Designing a nanobody against a GP-PDE domain-containing protein

This site poses a problem of mixed chemistry. Loops rich in lysine, arginine and aspartate surround a small hydrophobic patch, so a binder has to cover nonpolar surface while accommodating charges of both signs. The target is a GP-PDE domain-containing protein, and the binder is a nanobody of 124 residues.

Target sequence: MRFQKRLLVLCLAMSSFAFAQDNKVLRIAHRGAMGHVTENTVESVLKAVEMKSDAIEIDVFKVKDGALMVHHDDTLERLTNGKGNIEQYTQAELQALLVDGKYKMPTLEDIITAINRKAVLNIELKGANTAEGTYAIIQQFKQKGWTNADFIISSFKWDELEKIAALDPNLDIAVLTSKEPADAIEFAHKIKAVAINPYFKTLNEKNVSKIKQAKLKIYPYTANEEKDIQRLKDLKVDGIITNFPERI

Starting nanobody: QVQLVESGGGLVQAGGSLRLSCAASRRRVMLDSMAWFRQAPGKEREFVAKISIRGPDTTYGDSVKGRFTISRDNAEYLVYLQMDSLKPEDTAVYYCAAGIVISDSVAESAFDYWGQGTQVTVSS

Nothing here is measured: the structures and all effects on binding come from a computer model's predictions. Residues are numbered sequentially along each chain, not by an antibody scheme.

At the start, the binder's Met30 in CDR1 rests on the target's Leu26, Ala55, Val120 and Tyr219. CDR2 reaches the area around the target's Arg117, while CDR3 lies along its Lys24, Lys52 and Asp54. Each round edits the binder, starting from the best design so far.

1. The binder's Arg54, in CDR2, lies against the target's Arg117, Val120 and Asp150. With R54N, is predicted binding tightened or loosened? Greatly loosened, by the look of it, and the edit is dropped. The model finds no reliable placement for the variant. Asparagine is short and neutral, so it probably cannot reach across this area or complement Asp150 as arginine can.

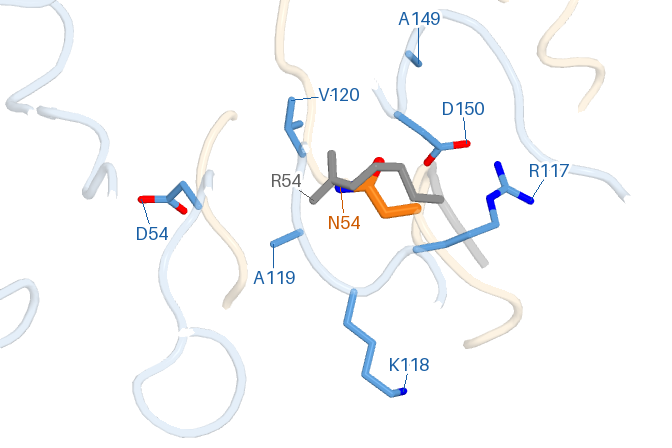
R54N on the earlier design's pose, with the old side chain gray, the new one orange and target residues, including Arg117, Val120 and Asp150, blue. The close-ups each come from a single predicted structure, whose polar contacts are dashed; the text follows the consensus of the predictions, so the two can differ.

2. The binder's Arg28, in CDR1, only grazes the target's Asp172. What does R28G do to binding? It is predicted to enhance it, and the edit is kept. The binder shifts, bringing Gly28 into light contact with the target's Asp172, Val194, Lys217 and Tyr219. The binder's Arg26 gains a salt bridge to Asp172, while its Ile102 loses a backbone hydrogen bond to the target's Arg27. Shedding a bulky, little-used side chain may let CDR1 settle closer.

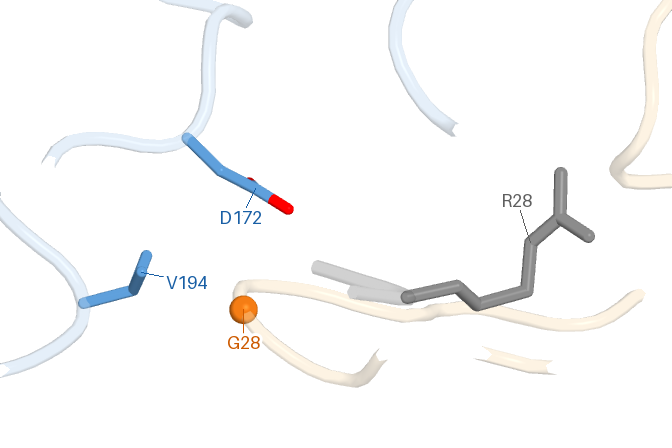
R28G near the target's Asp172 and Val194, with the old binder laid onto the variant's pose.

3. The binder's Phe111, in CDR3, brushes the target's Lys24. Which is expected to bind more strongly, F111P or the best design so far? The best design so far, by a wide margin, so phenylalanine stays. The variant has no dependable pose. So slight a contact hardly explains this, but proline restricts the backbone and removes an aromatic ring that may support the loop.

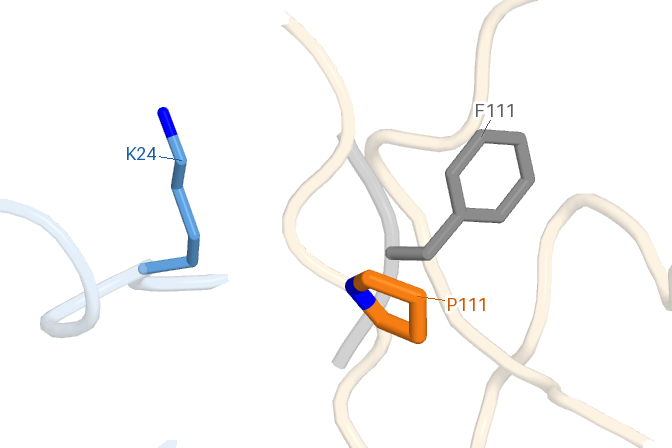
F111P beside the target's Lys24.

4. The binder's Ser109, in CDR3, makes a backbone hydrogen bond with the target's Lys24. Does S109T tighten or loosen modelled binding? Seemingly neither, and serine stays. Thr109 loses that bond and keeps only a glancing contact with Lys24, which suggests that the bond contributes little.

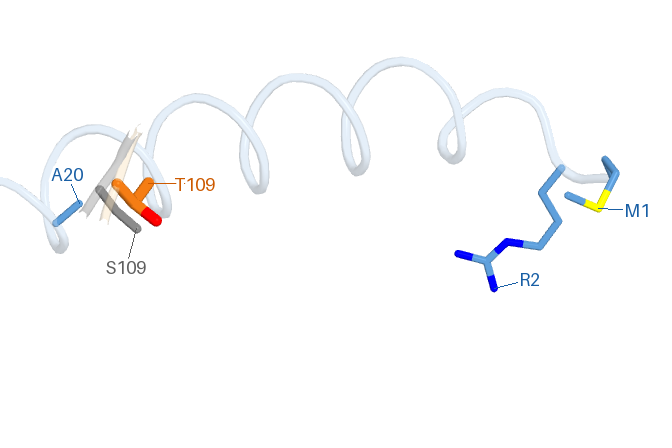
S109T with the target's Met1, Arg2 and Ala20.

5. The binder's Asp112, in CDR3, sits against the target's Lys24 and forms a salt bridge with it. How does D112Y affect binding? It is predicted to impair it severely, and the edit is discarded. No convincing complex emerges. Tyrosine replaces a compact negative charge with a large neutral ring, so the lost charge pairing, the added bulk or both could be responsible.

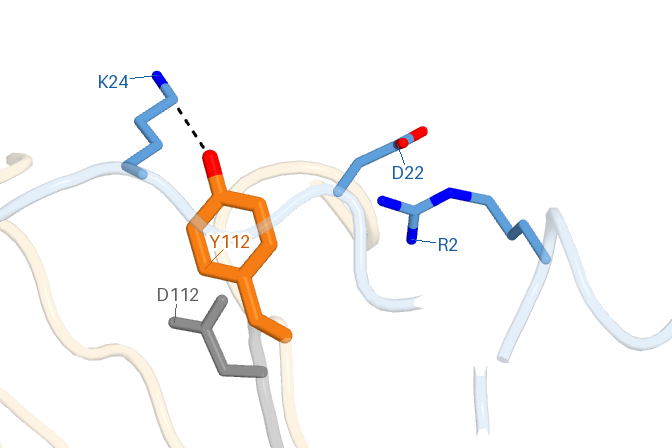
D112Y with the target's Arg2, Asp22 and Lys24.

6. The binder's Ser109 still has its backbone hydrogen bond with the target's Lys24. How does S109N rank against the best design so far? They look equivalent in predicted binding, so serine remains. Asn109 preserves the bond, although the pose moves. With serine, threonine and asparagine faring alike, this position seems to accept a range of small polar side chains.

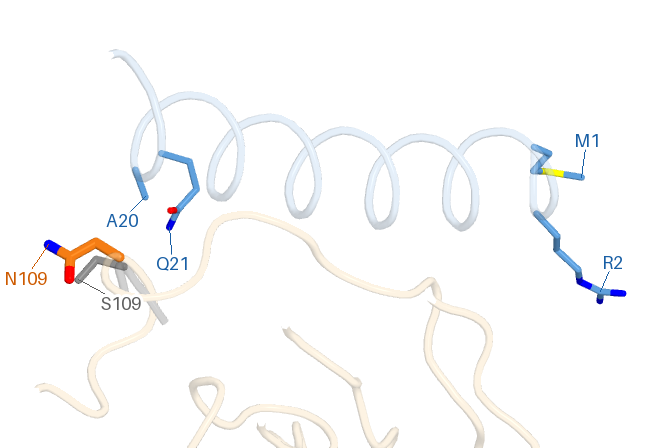
S109N with the target's Met1, Arg2, Ala20 and Gln21.

7. The binder's Gly55, in CDR2, has no consistent contact with the target. With G55W, is predicted binding tightened or loosened? Tightened, by the look of it, and the edit is carried forward. Trp55 lies against the target's Val49, Lys52 and Lys118, where its ring can plausibly cover both the valine and the nonpolar stems of the lysines. The binder also moves. Its Arg54 trades packing on the target's Arg117 and Asp150 for packing on Lys118 and a hydrogen bond to the backbone of Ala149. The binder's framework residue Asn74 gains a backbone hydrogen bond with the target's Arg117, and its Ile102 loses one with the target's Asp54.

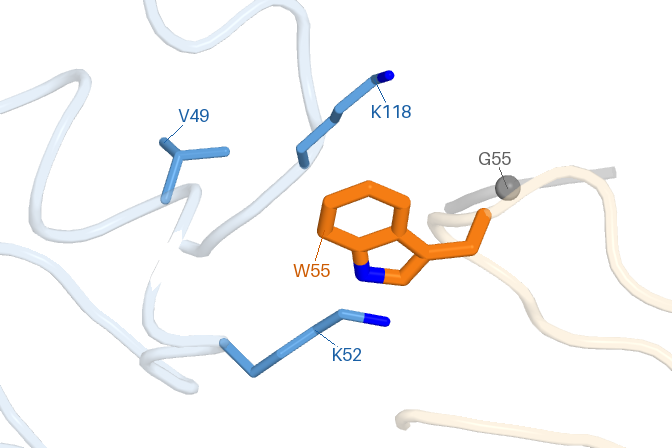
G55W with the target's Val49, Lys52 and Lys118, the old binder laid onto the variant's pose.

8. The binder's Ala110, in CDR3, has no lasting target contact at this stage. What does A110I do to binding? It leaves predicted binding about unchanged and is not adopted. Ile110 merely skims the target's Lys24, so the extra hydrophobic surface probably finds little to cover.

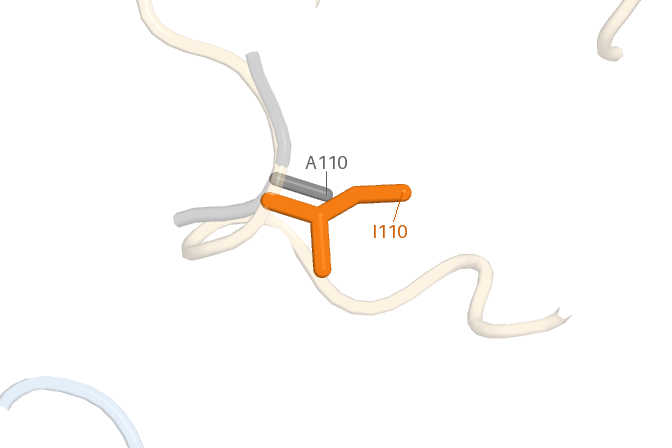
A110I, with no target residue close enough to be drawn.

9. The binder's Ile100, in CDR3, leans on the target's Lys24. Which should bind more strongly in the model, I100G or the best design so far? The variant appears stronger and takes over. Gly100 itself only lightly touches the target's Leu26 and Asp54, but its neighbors gain. The binder's Val101 now packs against the target's Leu26, and its Ile102 recovers backbone hydrogen bonds with the target's Arg27 and Asp54, while Asn74 loses its bond with the target's Arg117. Glycine's small size and flexibility probably let this stretch of CDR3 fit more closely.

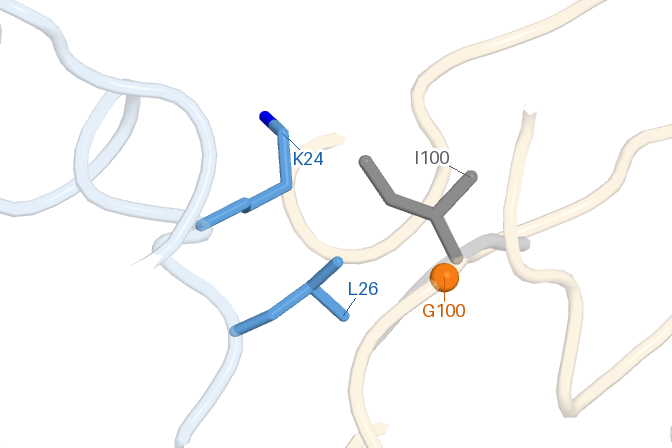
I100G with the target's Lys24 and Leu26.

10. The binder's Arg54 now forms a salt bridge with the target's Asp150, hydrogen bonds to the backbone of Arg117 and Ala149, and packs against Lys118 and Ala119, though it sits near the like charge of Arg117. Does R54Y tighten or loosen predicted binding? It appears to loosen it sharply, and arginine stays. The model cannot place the variant with confidence. Since both small asparagine and large tyrosine fare badly, the position likely needs arginine's combination of reach, positive charge and multiple hydrogen bond donors.

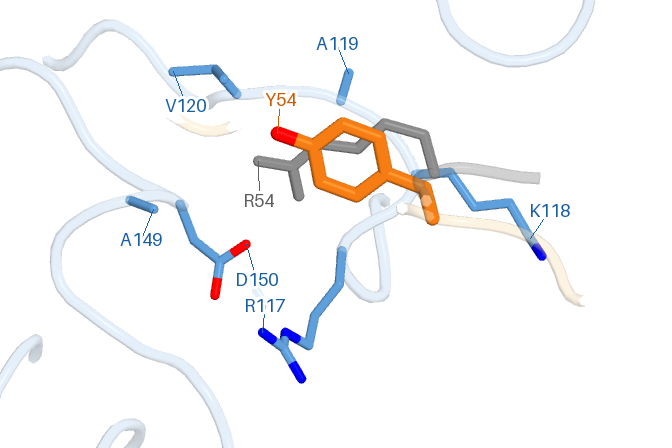
R54Y on the earlier design's pose, with the target's Arg117, Lys118, Ala119, Ala149 and Asp150.

11. The binder's Arg27, in CDR1, hydrogen bonds to the backbone of the target's Pro169, Leu171 and Lys192. What is the effect of R27W? It is expected to impair binding greatly, and it is set aside. The variant yields no trustworthy pose. Arginine can donate to several backbone carbonyls at once, whereas tryptophan's rigid ring has a single donor and probably cannot serve them all.

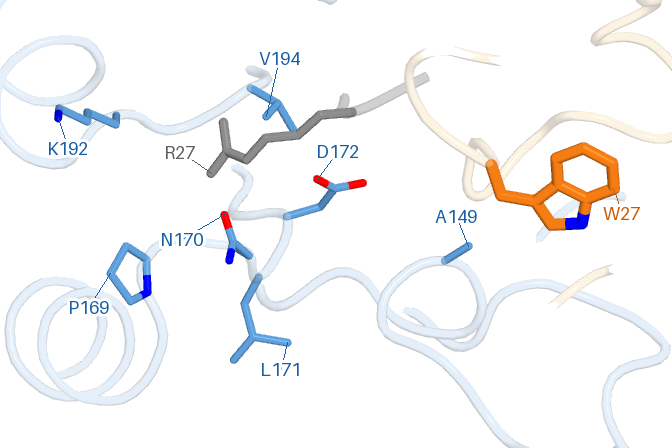
R27W on the earlier design's pose, with the target's Pro169, Leu171, Asp172 and Lys192.

12. The binder's Asp32, in CDR1, makes no regular contact with the target. How does D32S compare with the best design so far? The variant appears stronger in predicted binding, and the edit is kept. Ser32 makes no regular contact either, and the binder's Ile102 again loses its backbone hydrogen bond with the target's Arg27. The contacts do not explain the gain, though removing a charge could affect the loop's shape or longer-range electrostatics.

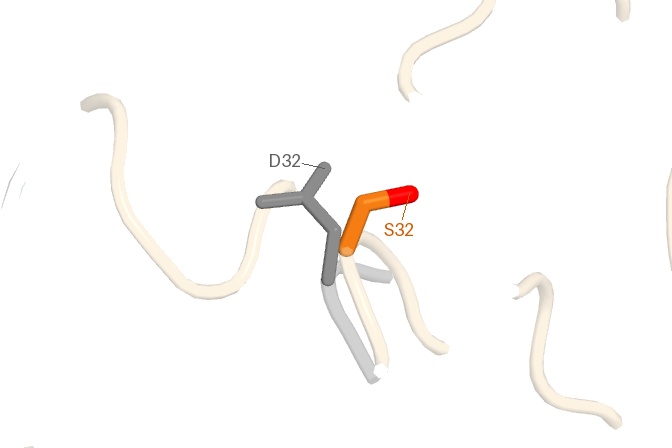
D32S, with no target residue near enough to be drawn.

13. The binder's Arg26, in CDR1, forms a salt bridge with the target's Asp172. With R26T, is modelled binding tightened or loosened? Seemingly neither, so arginine is retained. Thr26 has no persistent target contact, and the bridge goes at no evident cost. It may be exposed to water, which weakens charge pairs, and it is unlikely to be the whole reason for the gain in round 2.

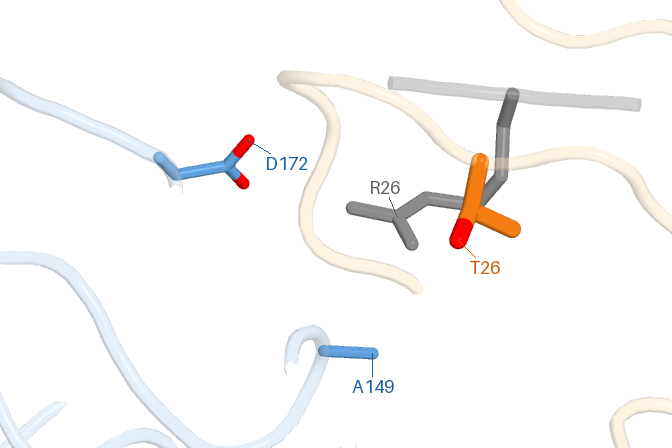
R26T with the target's Ala149 and Asp172.

14. The binder's Val101, in CDR3, nestles against the target's Lys24, Val25 and Leu26. What does V101Y do to binding? It is predicted to impair it, and valine stays. Tyr101 still contacts Lys24 and Leu26 but loses Val25. The long ring probably fits this stretch less snugly than a compact, branched side chain.

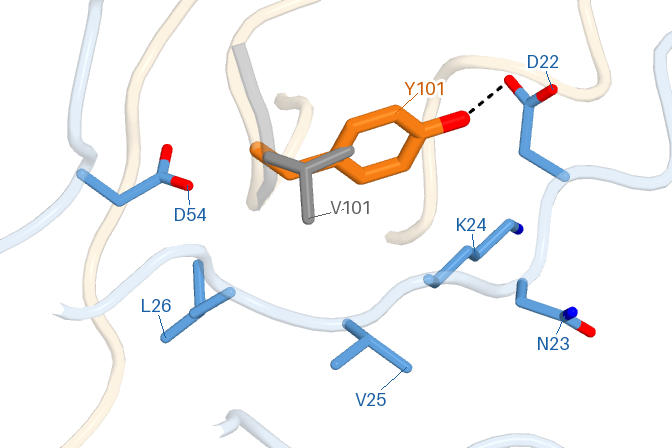
V101Y with the target's Lys24, Val25, Leu26 and Asp54.

The best design overall is the one from round 12, carrying R28G/D32S/G55W/I100G. It is predicted to bind far better than the starting nanobody, and its interface is modelled with confidence.

Final nanobody: QVQLVESGGGLVQAGGSLRLSCAASRRGVMLSSMAWFRQAPGKEREFVAKISIRWPDTTYGDSVKGRFTISRDNAEYLVYLQMDSLKPEDTAVYYCAAGGVISDSVAESAFDYWGQGTQVTVSS

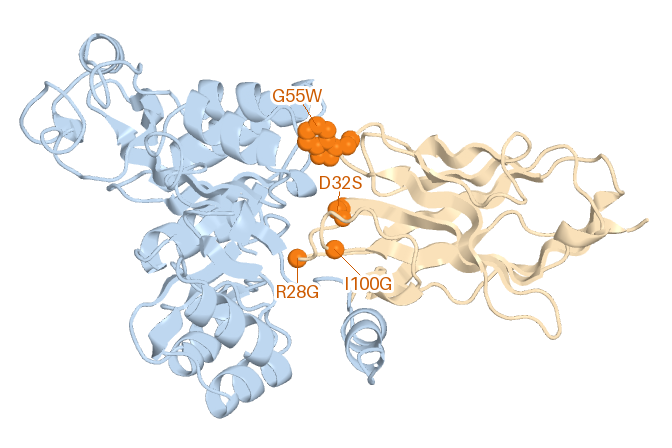
The whole final complex, with the target pale blue, the binder pale orange and the side chains that differ from the start as orange spheres.

What does this target want from a binder? The predictions favor arginine at binder positions 27 and 54, each donating hydrogen bonds to the target's backbone. In the final design they also pair with the target's Asp172 and Asp150, respectively. Aspartate is favored at binder position 112, opposite the target's Lys24.

For packing, the predictions favor tryptophan at binder position 55, against the target's Val49, Lys52 and Lys118, and compact valine at 101, against its Lys24 to Leu26. The binder's Met30 covers the hydrophobic patch and its Ile102 rests on the target's Lys52 and Asp54, but neither is tested by an edit. Glycine is favored at binder positions 28 and 100, probably because it lets the loops settle, and serine is preferred to aspartate at 32 for unclear reasons. Positions 26, 109 and 110 tolerate the replacements tried.

The predictions argue against aromatic replacements at binder positions 27, 54, 101 and 112, a short neutral side chain at 54, and proline in place of Phe111.